The target was an Mpv17/PMP22 family protein from Strongyloidea, one of a family of small membrane proteins. Its sequence, possibly a single domain, was:

Target: MSRLLRKFAATKLMRRFLLSANTTFCVTQFSLGDFMQQYIHGDIESKGWDIGRSVRMGTTGFVIAPMMTVWYRFLDSRYMGRRLQIVVKKTLLDACTNPVFSSTIITVCGLLEGKSFNNAFGEYTSKMFHILKVDLSIWPPCQFISFRFLPPQLRVFYINVVYLLYSCIISFIKHNKKEDIEKVL

The binding site was mostly helical. One end was basic (Arg3, Arg6, Lys7), the middle was greasy (Leu13, Met14, Phe17, Leu18, Phe25), and the far end held Phe35 and the loop residue Trp49. A further helix contributed Gln153, Val156 and Phe157.

The binder was a 70-residue minibinder with two helices joined by a short acidic loop. The starting design was:

Start: KKLRIIVTPIITKLLKKFYKMYKEIKKLLKELKDDDDEDIEEQIKQLEITFFQITIIFFVVYIVVYIIER

Poses and rankings alike are computed predictions, and no experiment has tested them. Each trial made its substitutions in the best design so far, called the baseline.

## Trial 1: Gln46→Leu/Ile49→Met/Ile68→Met

All three positions lay on the binder's helix 2. Gln46 rested against the target's Met14 and Leu18, Ile49 against its Gln153, and Ile68 against its Phe35 and Trp49. The triple variant was a better predicted binder and became the new baseline. Each new side chain kept its predecessor's neighbors. Leu46 probably suited greasy Met14 and Leu18 better than polar Gln had, though the trial could not separate the three changes.

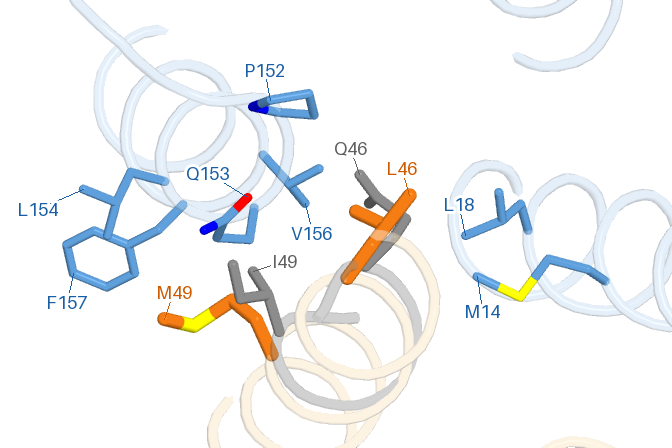
Close-up of Gln46→Leu/Ile49→Met near target residues Met14, Leu18 and Gln153, with the old side chains gray, the new ones orange and the target's residues blue. These views use one predicted model apiece and draw its polar contacts as dashes; a bond that most other predictions lack is treated as absent in the text.

## Trial 2: Met21→Asp/Ile25→Met/Asp34→Leu

On helix 1, Met21 met the target's Arg16 and Phe17, while Ile25 sat among its Leu13, Met14 and Phe17. Asp34, in the loop, only grazed the target's Arg3. Predicted affinity was lower, so the baseline stood. Asp21 kept Phe17 but lost Arg16, Met25 exchanged Phe17 for Ala10, and Leu34 touched nothing lasting. A charged Asp against greasy Phe17 may have been part of the cost.

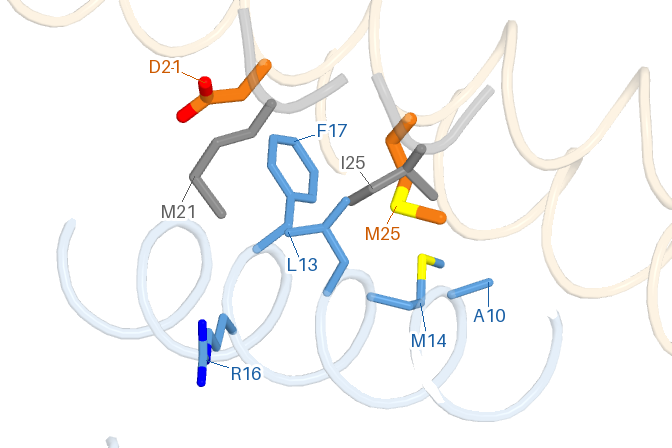
Close-up of Met21→Asp/Ile25→Met near target residues Ala10, Leu13, Met14, Arg16 and Phe17.

## Trial 3: Leu47→Phe/Phe58→Glu/Met68→Leu

These helix 2 residues were spread along the site: Leu47 against the target's Met14 and Phe17, Phe58 against its Thr24, and Met68 against its Phe35 and Trp49. The variant ranked far worse and was set aside. Phe47 and Leu68 held the same contacts as before, while Glu58 hydrogen-bonded to the target's Thr28. Losing a large greasy ring at position 58 may have mattered, but the other two changes could have contributed.

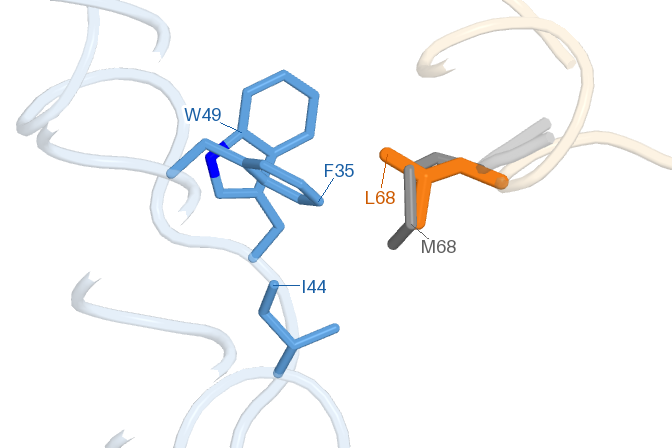
Close-up of Met68→Leu near target residues Phe35, Ile44 and Trp49.

## Trial 4: Glu24→Ala/Gln53→Glu/Val61→Ala

Glu24, on helix 1, leaned on the target's Leu13. On helix 2, Gln53 contacted the target's Phe25, Val156 and Phe157, and Val61 its Leu32. Predicted affinity was essentially unchanged, and the baseline was kept. Ala24 lost its contact and Ala61 nearly did. Glu53 stayed against Phe25 and Val156, and hydrogen-bonded to Asn160 and to the backbone of Phe157. Those polar links may have offset the losses.

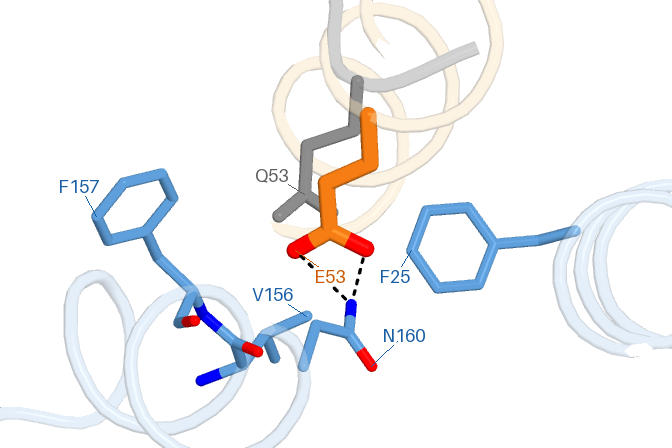
Close-up of Gln53→Glu near target residues Phe25, Val156, Phe157 and Asn160.

## Trial 5: Phe18→His/Asp34→Glu/Asp39→Glu

Phe18, on helix 1, lay against the target's Phe17, Ser20, Ala21 and Thr24. Asp34 grazed its Arg3 from the loop, and Asp39, at the start of helix 2, had no lasting contact. This variant was a better predicted binder and replaced the baseline. His18 kept Phe17 and hydrogen-bonded to Ser20, while Glu34 formed a salt bridge with Arg3. Both fit the local chemistry, polar to polar and acid to base, but their shares of the gain are unknown. Glu39 still touched nothing.

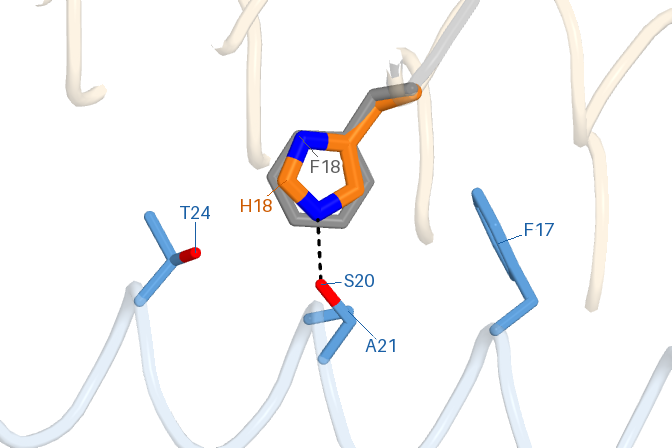
Close-up of Phe18→His near target residues Phe17, Ser20, Ala21 and Thr24.

## Trial 6: Ile25→Phe/Glu34→Gln/Ile54→Arg

Ile25 occupied the greasy patch of target Leu13, Met14 and Phe17, and Glu34 held its salt bridge with the target's Arg3. Ile54, on helix 2, nestled against the target's Phe17, Ala21 and Phe25. The variant ranked far worse, leaving the baseline in place. The predicted complex was too uncertain for its contacts to be read. A charged Arg54 would have suited those greasy neighbors poorly, but that is only one candidate cause.

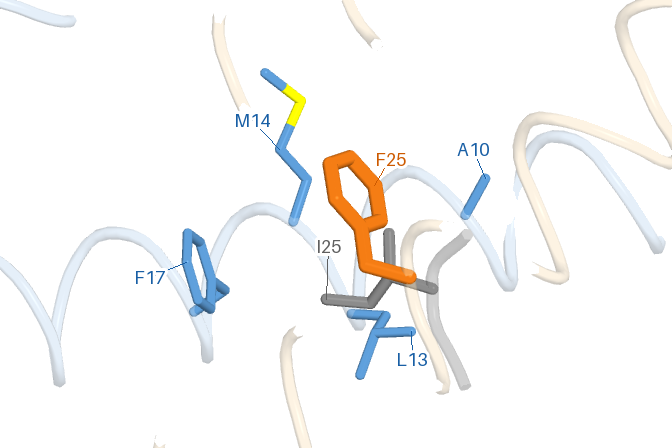
Close-up of Ile25→Phe near target residues Ala10, Leu13, Met14 and Phe17.

## Trial 7: Leu47→Phe/Gln53→Arg/Phe58→Ile

All three were on helix 2. Leu47 contacted the target's Met14 and Phe17, Gln53 its Phe25, Val156 and Phe157, and Phe58 its Thr24. Predicted affinity was much lower, and the baseline did not change. Again the modelled placement could not be trusted, so there were no new contacts to compare and no cause could be assigned.

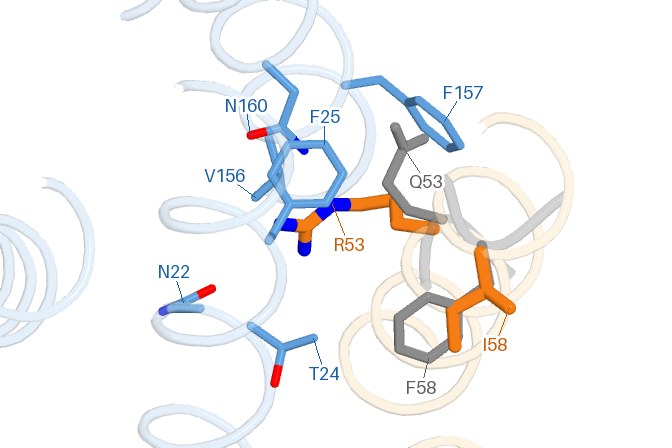
Close-up of Gln53→Arg/Phe58→Ile near target residues Thr24, Phe25, Val156 and Phe157.

## Trial 8: Met21→Thr/Ile25→Leu/Glu39→Asp

On helix 1, Met21 touched the target's Arg16 and Phe17, and Ile25 its Leu13, Met14 and Phe17. Glu39 was free of the target. This was a far poorer predicted binder, and the baseline was retained. Thr21 traded Arg16 for Leu13, Leu25 traded Phe17 for Ala10, and Asp39 remained free. Thr is smaller and more polar than Met, but these modest shifts do not explain so large a drop.

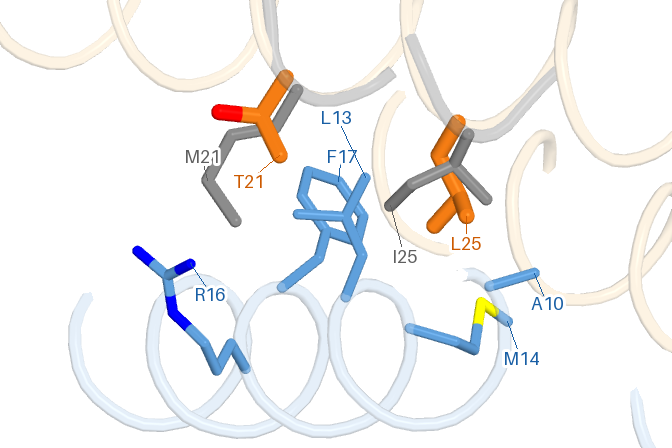
Close-up of Met21→Thr/Ile25→Leu near target residues Ala10, Leu13, Met14, Arg16 and Phe17.

## Trial 9: Leu3→Ile/Tyr22→Leu/Leu47→Val

Leu3, near the start of helix 1, sat against the target's Trp49. Tyr22 made slight contact with its Phe17, and Leu47 covered its Met14 and Phe17. The variant ranked level with the baseline, which was kept. Ile3 moved to the target's Ile51, Leu22 still made only slight contact, and Val47 held both of its neighbors. All three new side chains were greasy, which may be why little changed.

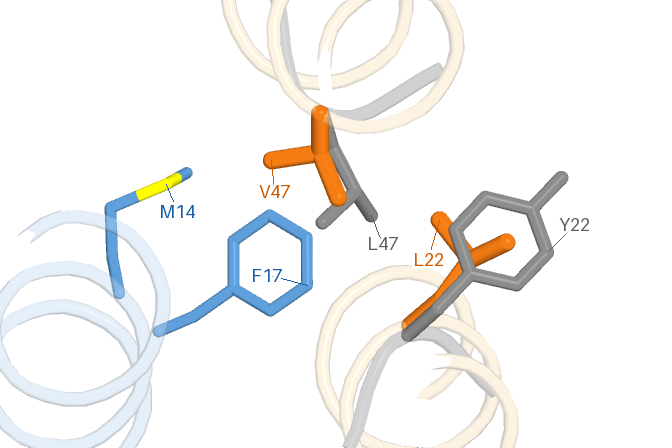
Close-up of Tyr22→Leu/Leu47→Val near target residues Met14 and Phe17.

## Trial 10: Ile25→Ser/Leu46→Glu/Met68→Leu

Ile25 filled the patch formed by the target's Leu13, Met14 and Phe17. Leu46 lay on its Met14, and Met68 on its Phe35 and Trp49. Predicted affinity was far lower, and the baseline carried on. Ser25 reached only Leu13, Glu46 shifted to Leu18, and Leu68 kept both contacts. Small polar Ser and charged Glu were likely poor matches for greasy surroundings, though their effects cannot be separated.

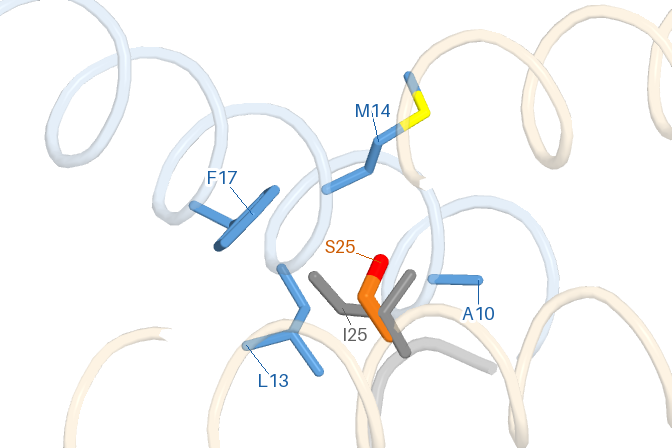
Close-up of Ile25→Ser near target residues Ala10, Leu13, Met14 and Phe17.

## Trial 11: Tyr22→Phe/Glu39→Asp/Gln53→Lys

Tyr22 made slight contact with the target's Phe17, Glu39 none, and Gln53 sat against its Phe25, Val156 and Phe157. The variant ranked worse, so the baseline held. Phe22 settled more fully on Phe17, and Asp39 stayed free. Lys53 lost Phe157 but hydrogen-bonded to the target's Asn22. The contacts give no clear reason, and charge alone is not enough of one, since Glu53 had been tolerated in Trial 4.

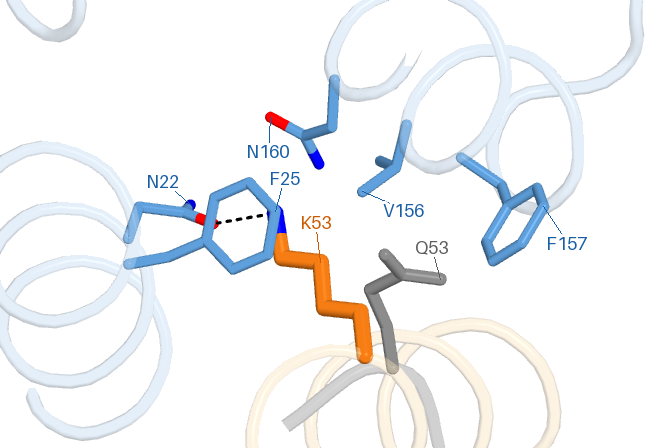
Close-up of Gln53→Lys near target residues Asn22, Phe25, Val156 and Phe157.

## Trial 12: Leu32→Phe/Lys45→Glu/Leu46→Phe

Leu32, at the end of helix 1, lay on the target's Arg6 and Lys7, and its backbone hydrogen-bonded to Arg3. On helix 2, Lys45 touched the target's Gln153 and Leu46 its Met14. The result was a poorer predicted binder, and the baseline remained. Phe32 contacted all three basic residues but lost the backbone hydrogen bond. Glu45 hydrogen-bonded to Gln153, and Phe46 left Met14 for Leu18, Pro152, Gln153 and Val156. With so many contacts gained, the decline is not explained by them.

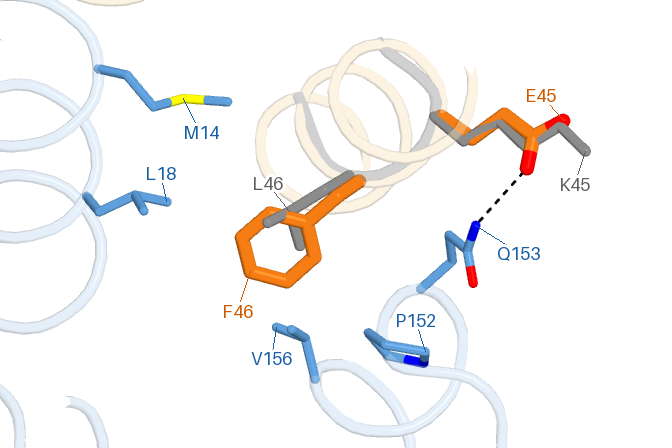
Close-up of Lys45→Glu/Leu46→Phe near target residues Met14, Leu18, Pro152, Gln153 and Val156.

## Trial 13: Glu24→Gln/Glu39→Leu/Lys45→Met

Glu24 leaned on the target's Leu13, Glu39 had no partner, and Lys45 rested on the target's Gln153. Predicted affinity held steady, and the baseline was not replaced. Gln24 had only a faint contact with Leu13, Leu39 still had none, and Met45 stayed on Gln153. Neither charge at 24 nor charge at 45 seemed essential, probably because neither was paired with an opposite charge on the target.

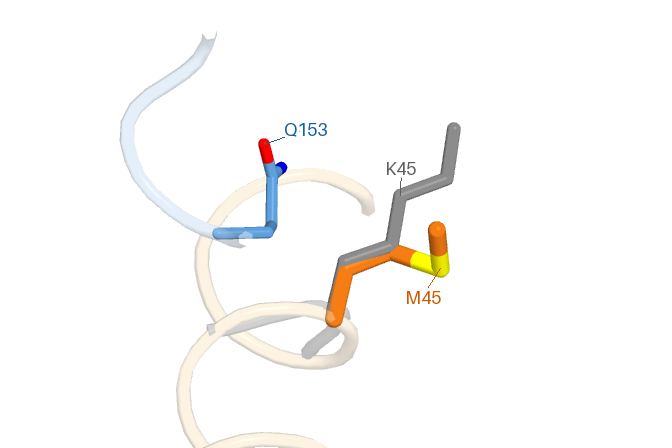
Close-up of Lys45→Met near target residue Gln153.

## Trial 14: His18→Gly/Leu32→Gln/Leu47→Tyr

His18 sat on the target's Phe17 and hydrogen-bonded to its Ser20. Leu32 covered its Arg6 and Lys7, with a backbone hydrogen bond to Arg3, and Leu47 met its Met14 and Phe17. The variant ranked far worse, and the baseline survived. Gly18 and Gln32 kept only traces of contact, Tyr47 added Leu18, and Glu34 lost its salt bridge with Arg3. Gly has no side chain to replace what His18 offered, a likely part of the loss.

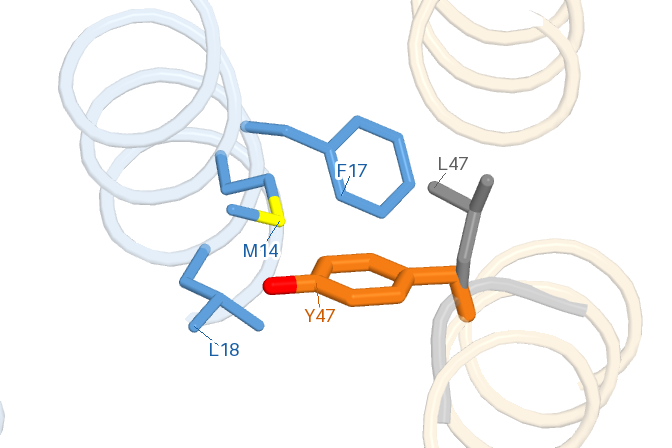
Close-up of Leu47→Tyr near target residues Met14, Phe17 and Leu18.

## Trial 15: His18→Ser/Gln53→Leu/Val64→Tyr

His18 held the target's Phe17 and Ser20, Gln53 its Phe25, Val156 and Phe157, and Val64, late in helix 2, its Phe35. Predicted affinity fell sharply, so the baseline was kept. Ser18 scarcely reached Phe17 and lost the hydrogen bond, Leu53 gave up Val156, and Tyr64 left Phe35 for a faint touch on Trp49. The smaller Ser probably covered less of the target, but all three positions lost contact.

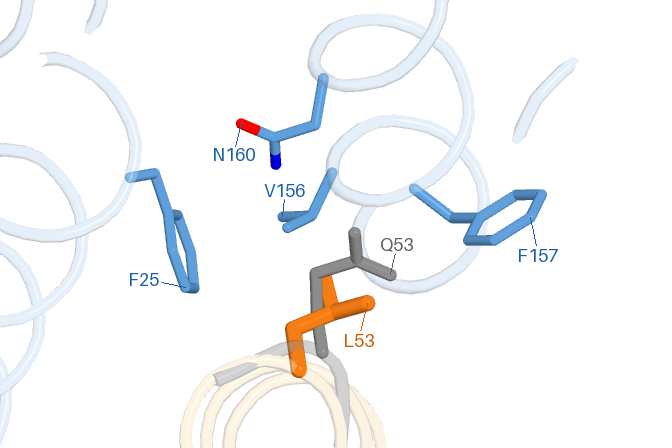
Close-up of Gln53→Leu near target residues Phe25, Val156, Phe157 and Asn160.

## Trial 16: Leu47→Ile/Phe58→Tyr/Val61→Leu

On helix 2, Leu47 met the target's Met14 and Phe17, Phe58 its Thr24, and Val61 its Thr28 and Leu32. This was a much poorer predicted binder, and the baseline stayed. Ile47 and Tyr58 kept their contacts, while Leu61 lost Leu32 and only brushed Thr28. Those small differences do not account for the size of the fall.

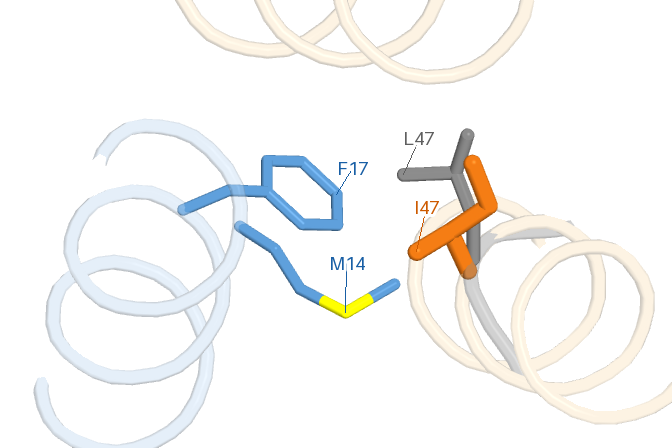
Close-up of Leu47→Ile near target residues Met14 and Phe17.

## Trial 17: Ile25→Thr/Ile57→Gln/Glu69→Asp

Ile25 contacted the target's Leu13, Met14 and Phe17. Ile57, on helix 2, contacted its Phe25, Thr28 and Gln29, and Glu69, near the end of the chain, touched nothing. The variant ranked worse, and the baseline was unchanged. Thr25 lost Phe17, Gln57 lost Gln29, and Asp69 stayed free. Putting more polar side chains at two largely greasy contacts probably weakened the fit.

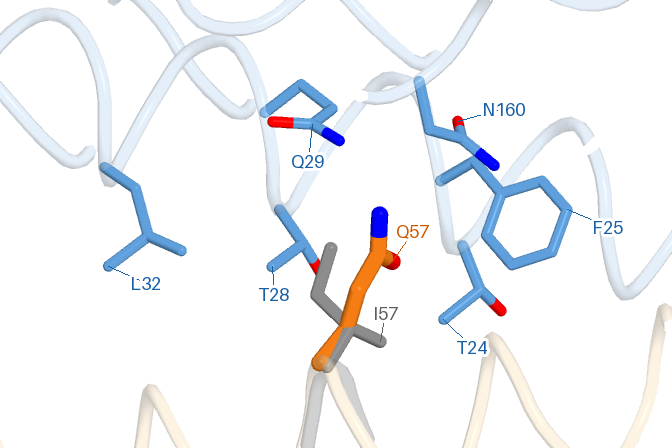
Close-up of Ile57→Gln near target residues Phe25, Thr28 and Gln29.

## The final design

The best design overall was the one from Trial 5. It combined Gln46→Leu, Ile49→Met, Ile68→Met, Phe18→His, Asp34→Glu and Asp39→Glu, and it ranked better than the start.

Final: KKLRIIVTPIITKLLKKHYKMYKEIKKLLKELKEDDDEEIEEQIKLLEMTFFQITIIFFVVYIVVYIMER

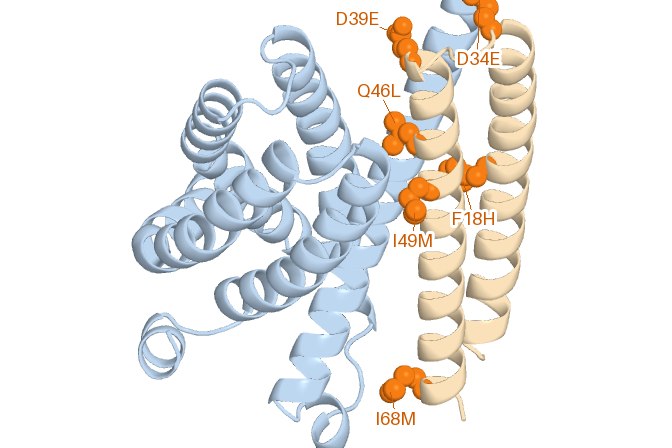
The whole final complex, with the target pale blue, the binder pale orange and the side chains that differ from the start shown as orange spheres.

## What this target wants from a binder

The predictions favor a greasy core flanked by a few well-placed polar groups. Binder position 25 faced the target's Leu13, Met14 and Phe17, and Ile was the best choice seen there: Met, Phe, Leu, Ser and Thr all appeared in variants that ranked lower, though always alongside other changes. Position 47, against Met14 and Phe17, favored Leu, with Val tolerated. Position 46 favored Leu over Gln, Glu or Phe, with the same caution about combined changes.

At the basic end, the predictions favor an acid at position 34, with Glu pairing with the target's Arg3, and Leu at 32 over Phe or Gln. At 18, His offered both contact with Phe17 and a hydrogen bond to Ser20, and variants with Gly or Ser there fared far worse.

Farther along helix 2, Phe58, Ile57 and Met68 are best left alone on this evidence, although none was tested by itself. Position 53 accepted Gln or Glu, while variants carrying Lys, Arg or Leu did worse. Positions 24 and 45 were more forgiving, though Glu at 45 appeared in a variant that lost ground.

What to avoid, then, is polar or charged side chains at greasy contacts, loss of the acid facing Arg3, and shrinking the side chain at 18. Several large drops remained unexplained by contacts, so even a conservative greasy swap deserves its own test.